The target was a DUF2442 domain-containing protein from Comamonadaceae, possibly a single domain of a longer chain. Its site combined an N-terminal loop, an aromatic patch, and an acidic loop leading into a helix.

Target sequence: MTETRPLLPRVTKVKTLDNFELLLEFKDGAVKSFDVKPYLEFPAFQRLKVGGMFAKAHVSHGTVVWDDMLDLAPETLYLKGVAHAGLPPMNQT

The starting binder, a helical miniprotein of 91 residues: DIFELIKQFGPEVAKKFKKLRKAVKKLIKNRDSKKARKKAKRIAREAREALMDVTDDIEEVLYVMEEALREFAKEQGVSEKEAEYIVPMLL

Modelled complex:
Amino acid sequence: MTETRPLLPRVTKVKTLDNFELLLEFKDGAVKSFDVKPYLEFPAFQRLKVGGMFAKAHVSHGTVVWDDMLDLAPETLYLKGVAHAGLPPMNQT
Amino acid sequence: DIFELIKQFGPEVAKKFKKLRKAVKKLIKNRDSKKARKKAKRIAREAREALMDVTDDIEEVLYVMEEALREFAKEQGVSEKEAEYIVPMLL
């Protein structure tokens, strides 16, 4: 097979920001912010409002995970995130 | 007309989405099942990958996935709100 299928977006770094926002770096170098607030209305995501759960966001297998039942697809993060053109990649601190 | 759009991507995509339709049905009937959710997530990933084999347009892929998941859930008679819950659960 000589054809290469397109690569899925992959998250490499995440930083939680105030007001349920994420700052994301992707493998292709893109930096985006993602607003999680619309997701808080879904039952599966309501736990993020409780006791520092949101701050537990981390990268696992190319996406953002809060626990083994609560994550978002990297395509969702990539397409619905807001680009920060010209910004350098961030380090999670 | 999401069913006609899915068919236009070819028989392999149609086959994966037929499997996804069944997985969503089982998920809705077993809402608290961790096993049903994990299986549905795997089948949803396989459907996404089948689309990626035939298109480079990630926006189109996500659109088709979201509309199909929403429609498959609505077929089970759940509310519009509950059908919308399926999308973030599997994507």
């Amino acid at each position: 097979m000589t054809e290469t299928r397109p690569l899925l977006p992959r998250v490499t770094k995440v930083k939680t920001l105030d007001n349920f926002e994420l700052l994301l770096e992707f493998k292709d170098g893109a930096v985006k912010s993602f607003d999680v607030k619309p997701y808080l209305e879904f039952p599966a995501f309501q736990r993020l409002k409780v006791g520092g759960m949101f701050a537990k966001a981390h990268v696992s297998h190319g996406t953002v995970v809060w626990d083994d039942m609560l994550d978002l697809a990297p395509e969702t993060l990539y397409l619905k995130g807001v680009a920060h053109a010209g910004l350098p990649p961030m380090n999670q601190t | 007309d999401i069913f006609e759009l899915i068919k236009q991507f070819g028989p392999e995509v149609a086959k994966k989405f037929k499997k996804l339709r069944k997985a969503v049905k089982k998920l809705i009937k077993n809402r608290d099942s961790k096993k049903a959710r994990k299986k549905a997530k795997r089948i949803a990933r396989e459907a996404r990958e089948a689309l990626m084999d035939v298109t480079d347009d990630i926006e189109e892929v996500l659109y088709v996935m979201e509309e199909a998941l929403r429609e498959f859930a609505k077929e089970q008679g759940v509310s519009e709100k509950e059908a919308e819950y399926i999308v973030p659960m599997l994507l």

All structures and effects on binding described here were computed, and none was measured in a laboratory.

The first design changed the binder by K to A at position 41, E to S at position 49 and Y to Q at position 85. K41 and E49 had formed salt bridges with target D71 and R5, respectively, while Y85 lay against target F42 and P43. Carrying these edits, the binder was predicted to bind worse than the baseline, the best design so far. It could not be placed reliably, and no single edit could be blamed.

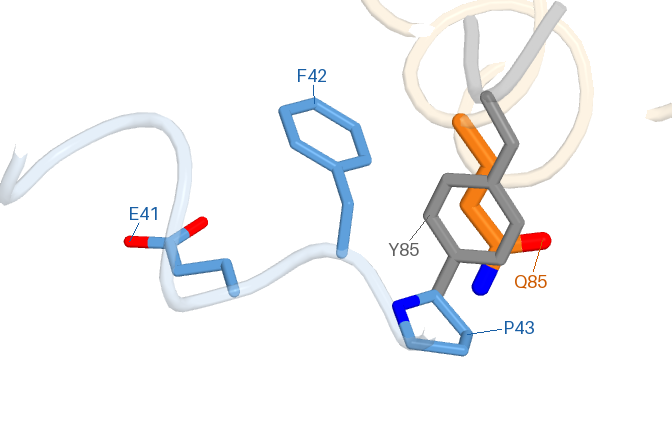
Y to Q at position 85 beside target E41, F42 and P43, with the old side chain gray, the new one orange and target residues blue. Only one of the repeated predictions is pictured each time, with dashes for its possible hydrogen bonds; only those that persist from model to model count as bonds in the text.

The next edit was D to F at position 56, a loop residue touching target P6. With it, the binder was expected to bind about as tightly. The ring met target R5 and L7 instead, perhaps exchanging contacts of similar worth.

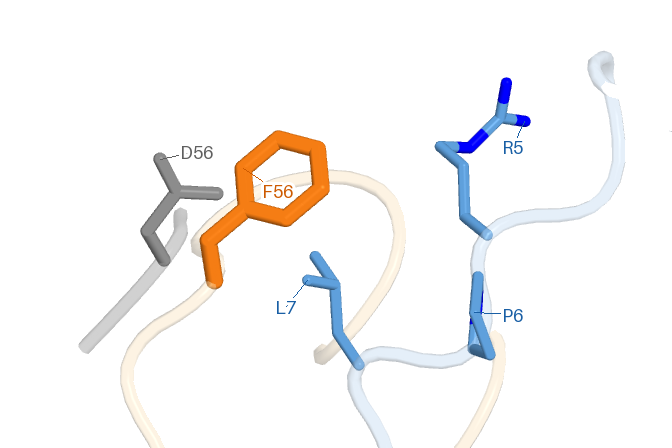
D to F at position 56, with target R5, P6 and L7.

Y to H at position 85 altered the ring resting on target F42 and P43. So edited, the binder was predicted to engage the target less readily. No dependable pose emerged, so contacts could not explain the loss.

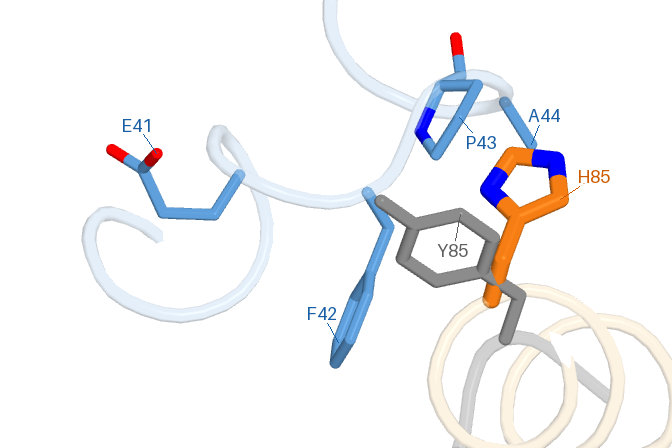
Y to H at position 85, overlaid on the earlier pose beside target E41 through A44.

R to I at position 37 replaced a third-helix arginine that touched target M69 and hydrogen-bonded to its backbone. Carrying isoleucine, the binder was predicted to bind better, and it became the baseline. I37 kept the M69 contact without the hydrogen bond, and binder R48 reached target A73. A compact hydrophobic side chain probably suited the methionine better.

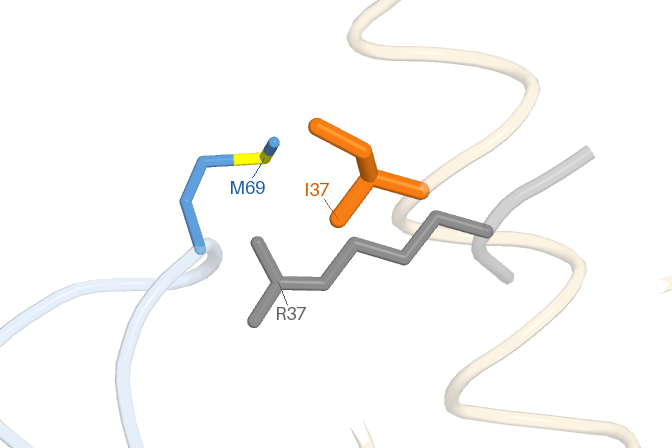
R to I at position 37, with target M69.

Y to N at position 85 removed the ring lying against target F42 and P43. With asparagine, the binder was expected to bind more tightly, and the edit was kept. N85 retained only the P43 contact. An aromatic ring was evidently dispensable, but the contacts did not explain why asparagine helped where histidine, on an earlier baseline, had hurt.

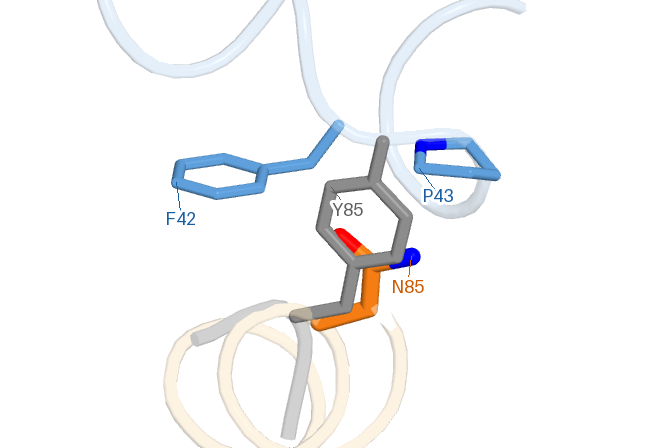
Y to N at position 85, with target F42 and P43.

Another design combined M to A at position 52, D to Q at position 53 and M to K at position 65. M52 had rested on target L8, D53 had grazed target R5, and M65 had lacked a consistent partner. The modelled binder now bound less readily. A52 and Q53 kept those contacts, while K65 paired with target E75. Binder I58 lost its contact with E75, and binder E66 its salt bridge to target K80, losses that may have outweighed the new pair.

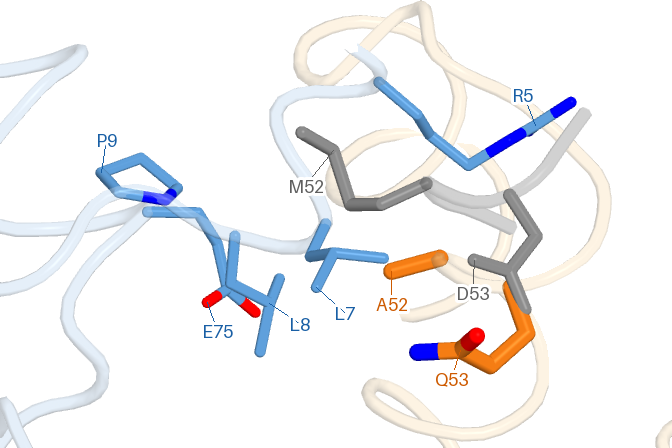
M to A at position 52 and D to Q at position 53, with target R5, L7, L8, P9 and E75.

D to Q at position 53 was then made alone, at the residue grazing target R5. Carrying it, the binder was predicted to bind much like the baseline. Q53 found no lasting partner, suggesting that the aspartate had contributed little.

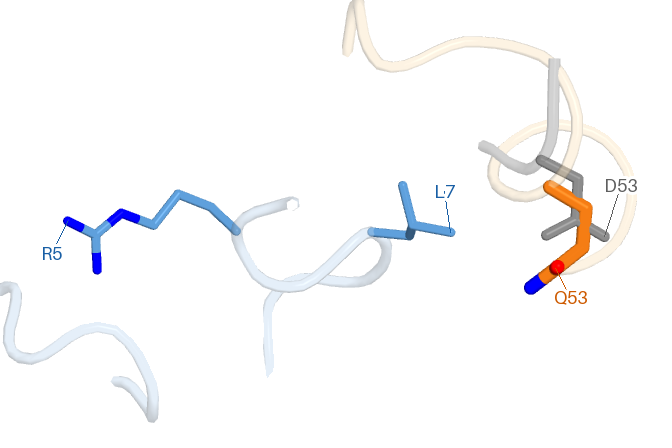
D to Q at position 53, with target R5 and L7.

M to K at position 65 was also made alone, at a fourth-helix residue with no regular target contact. With lysine, the binder was expected to bind far less tightly. The salt bridge to target E75 returned, as did the losses at binder I58 and E66, and binder R48 left target A73. The added charge apparently disturbed its neighbours, and probably accounted for the earlier three-edit setback.

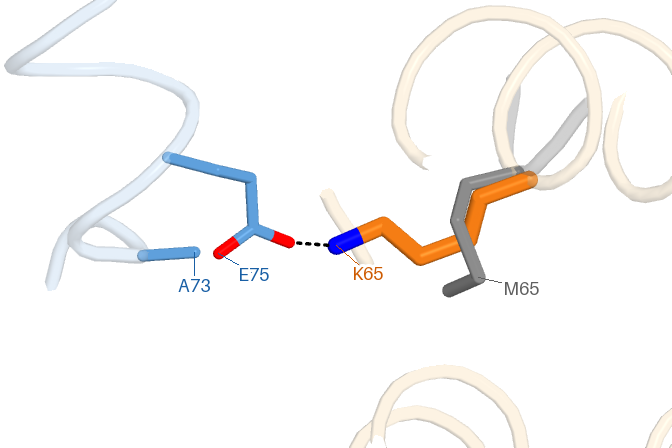
M to K at position 65, with target A73 and E75.

Next came D to G at position 56, P to V at position 88 and L to Q at position 91. D56 had touched target P6, P88 had nestled among target Y39, F42 and F45, and the L91 backbone had hydrogen-bonded to target A73 and T76. So altered, the binder was computed to bind more readily and became the baseline.

G56 only brushed P6, V88 kept the aromatic contacts, and Q91 added a hydrogen bond to target E75. Binder M52, V61 and E84 gained contacts with target L7, E75 and F42, respectively. Valine may have steadied the fifth helix by restoring a backbone amide hydrogen, and glutamine offered the acid a polar partner, but no edit was isolated.

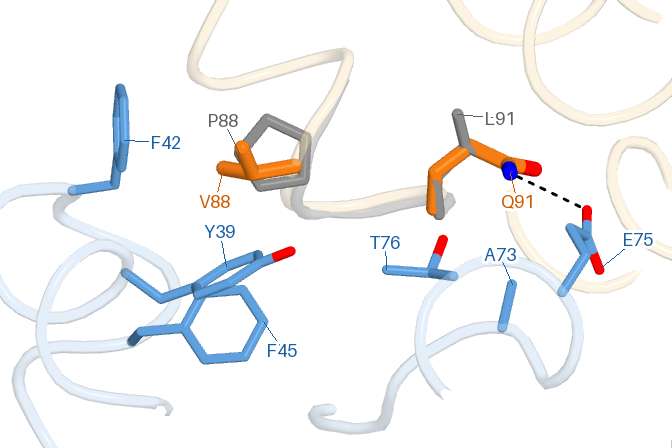
P to V at position 88 and L to Q at position 91, with target Y39, F42, F45, A73, E75 and T76.

I to P at position 58 changed a fourth-helix residue seated among target P9, E75, Y78 and L79. Carrying proline, the binder was predicted to bind far worse than the baseline. Of those contacts, only P9 remained. Proline probably could not fill the space, and may also have distorted the helix.

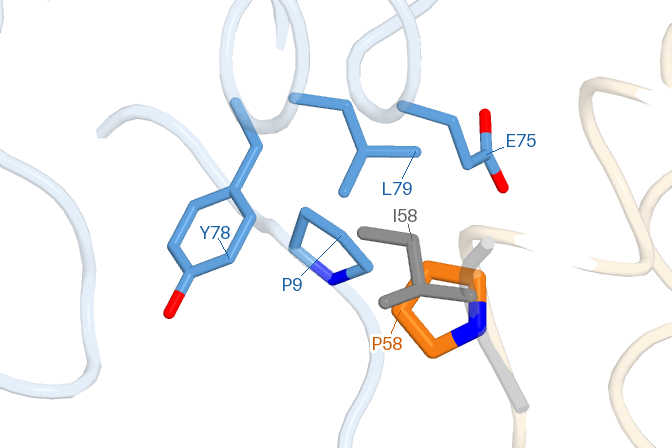
I to P at position 58, with target P9, E75, Y78 and L79.

A further design joined E to Q at position 59, L to I at position 62 and M to R at position 89. E59 had touched target L79, L62 target E75 and L79, and M89 target A44. With these edits, the binder was expected to bind much less tightly. All three positions kept their partners, but binder V61 and Q91 lost their interactions with E75, and binder E84 left target F42. Altered branching or the new positive charge might have shifted the fit, though the cause remained unresolved.

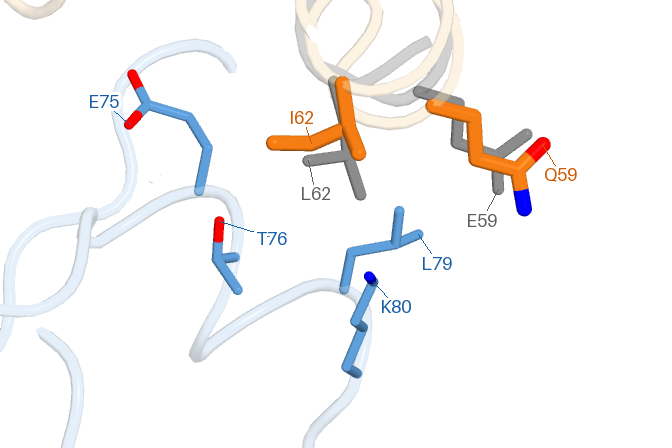
L to I at position 62 and E to Q at position 59, with target E75, T76, L79 and K80.

D to Q at position 53 returned alongside E to I at position 60 and K to E at position 81. D53 had skimmed target R5 and P6, K81 had skimmed target E41 and F42, and E60 had no persistent contact. The modelled binder now bound more readily, and all three edits were carried forward. Q53 hydrogen-bonded to the P6 backbone, while I60 and E81 held no target partner. That bond may have helped, but the same edit had been neutral on an earlier baseline, so indirect effects of the other two remained possible.

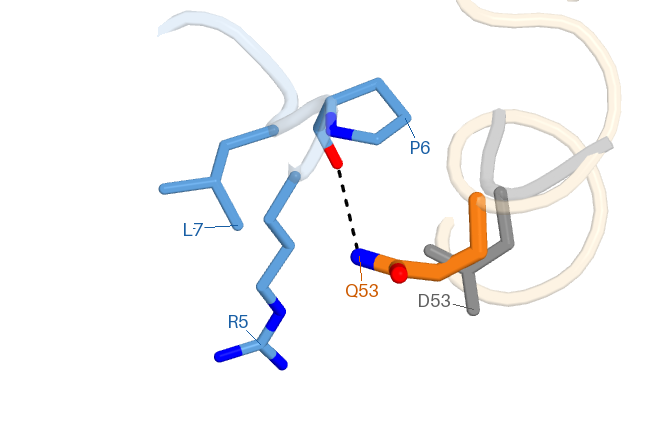
D to Q at position 53, with target R5, P6 and L7.

K to R at position 34 came with M to A at position 52 and M to L at position 89. The old residues had touched, in order, target M69, target P6 through L8, and target A44. Carrying these edits, the binder was predicted to bind about like the baseline. R34 added a salt bridge to target D68, while A52 lost P6 and L89 made only glancing contacts. Gains and losses may have cancelled, or each may have been small.

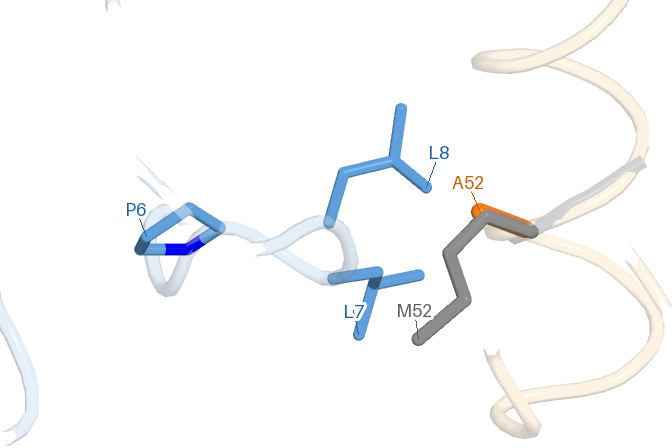
M to A at position 52, with target P6, L7 and L8.

K to R at position 34 was then made singly, where lysine lay against target M69. With arginine, the binder was expected to bind roughly as tightly. R34 kept that contact and again paired with target D68, perhaps gaining little because charges must shed water to pair.

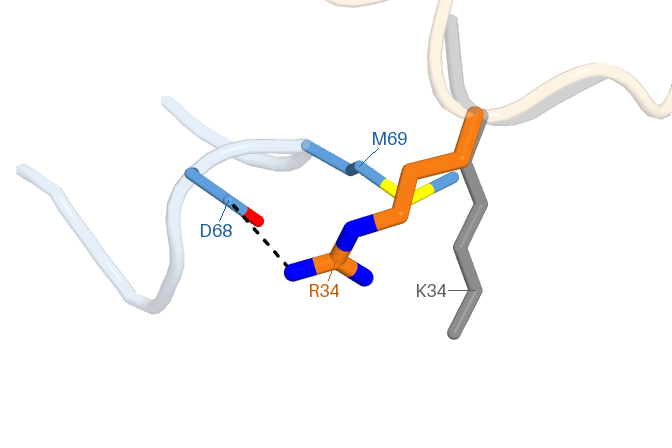
K to R at position 34, with target D68 and M69.

The same edit beside target M69 was combined with E to N at position 4 and L to I at position 5, first-helix residues outside the interface. In the prediction, the binder engaged the target much as before. R34 again reached target D68, while N4 and I5 stayed uninvolved, consistent with the unchanged outcome.

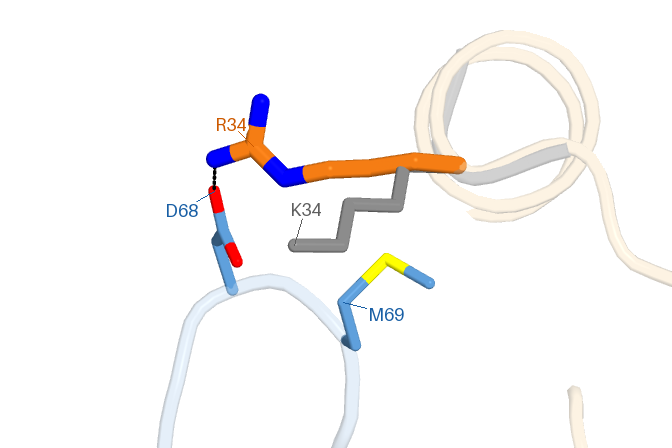
Target D68 and M69 beside the edit of K to R at position 34.

Another design made I to V at position 37, K to N at position 38 and Q to N at position 91. I37 and K38 had touched target M69, K38 had also formed a salt bridge with target D68, and Q91 had hydrogen-bonded to target A73, E75 and T76. Carrying these edits, the binder was predicted to bind worse than the baseline. V37 still met M69, but N38 lost the salt bridge and N91 kept only its backbone bonds. Shorter reach was a plausible cause, though no edit was tested separately.

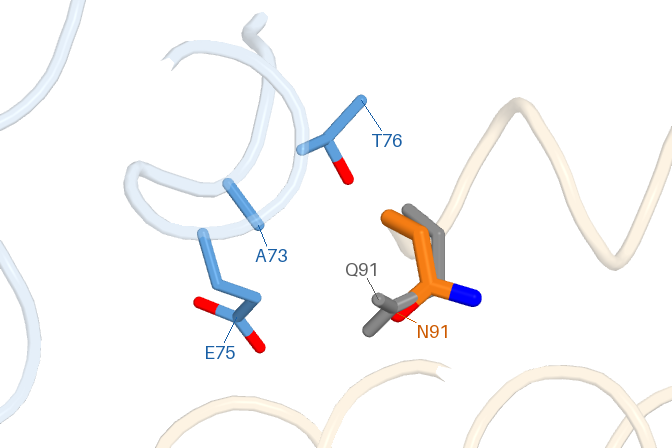
Q to N at position 91, with target A73, E75 and T76.

The best design, predicted to bind far better than the start, carried I37, Q53, G56, I60, E81, N85, V88 and Q91.

Its sequence: DIFELIKQFGPEVAKKFKKLRKAVKKLIKNRDSKKAIKKAKRIAREAREALMQVTGDIEIVLYVMEEALREFAKEQGVSEEEAENIVVMLQ

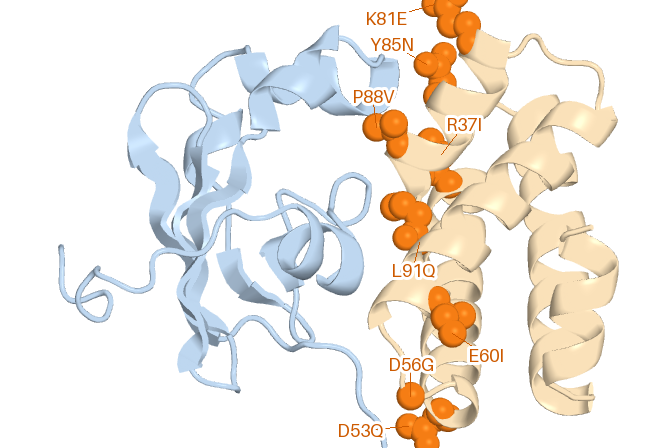
The final complex, with the target pale blue, the binder pale orange and side chains differing from the start as orange spheres.

The predictions favored a binder with hydrophobic side chains at three places: I37 against target M69, I58 with L62 around target L79, and V88 in the aromatic patch. Of these, only positions 37 and 58 were tested alone. The favored design surrounded them with salt bridges from binder K38, K41, R48 and E66 to target D68, D71, E75 and K80, respectively. It also used amides, with N85 beside target P43, and Q53 and Q91 hydrogen-bonding to target P6 and E75. The predictions disfavored proline at binder position 58, lysine at 65 and histidine at 85, as well as the combined edits at 59, 62 and 89 and the joint shortening of 37, 38 and 91. An added salt bridge did not by itself improve predicted binding.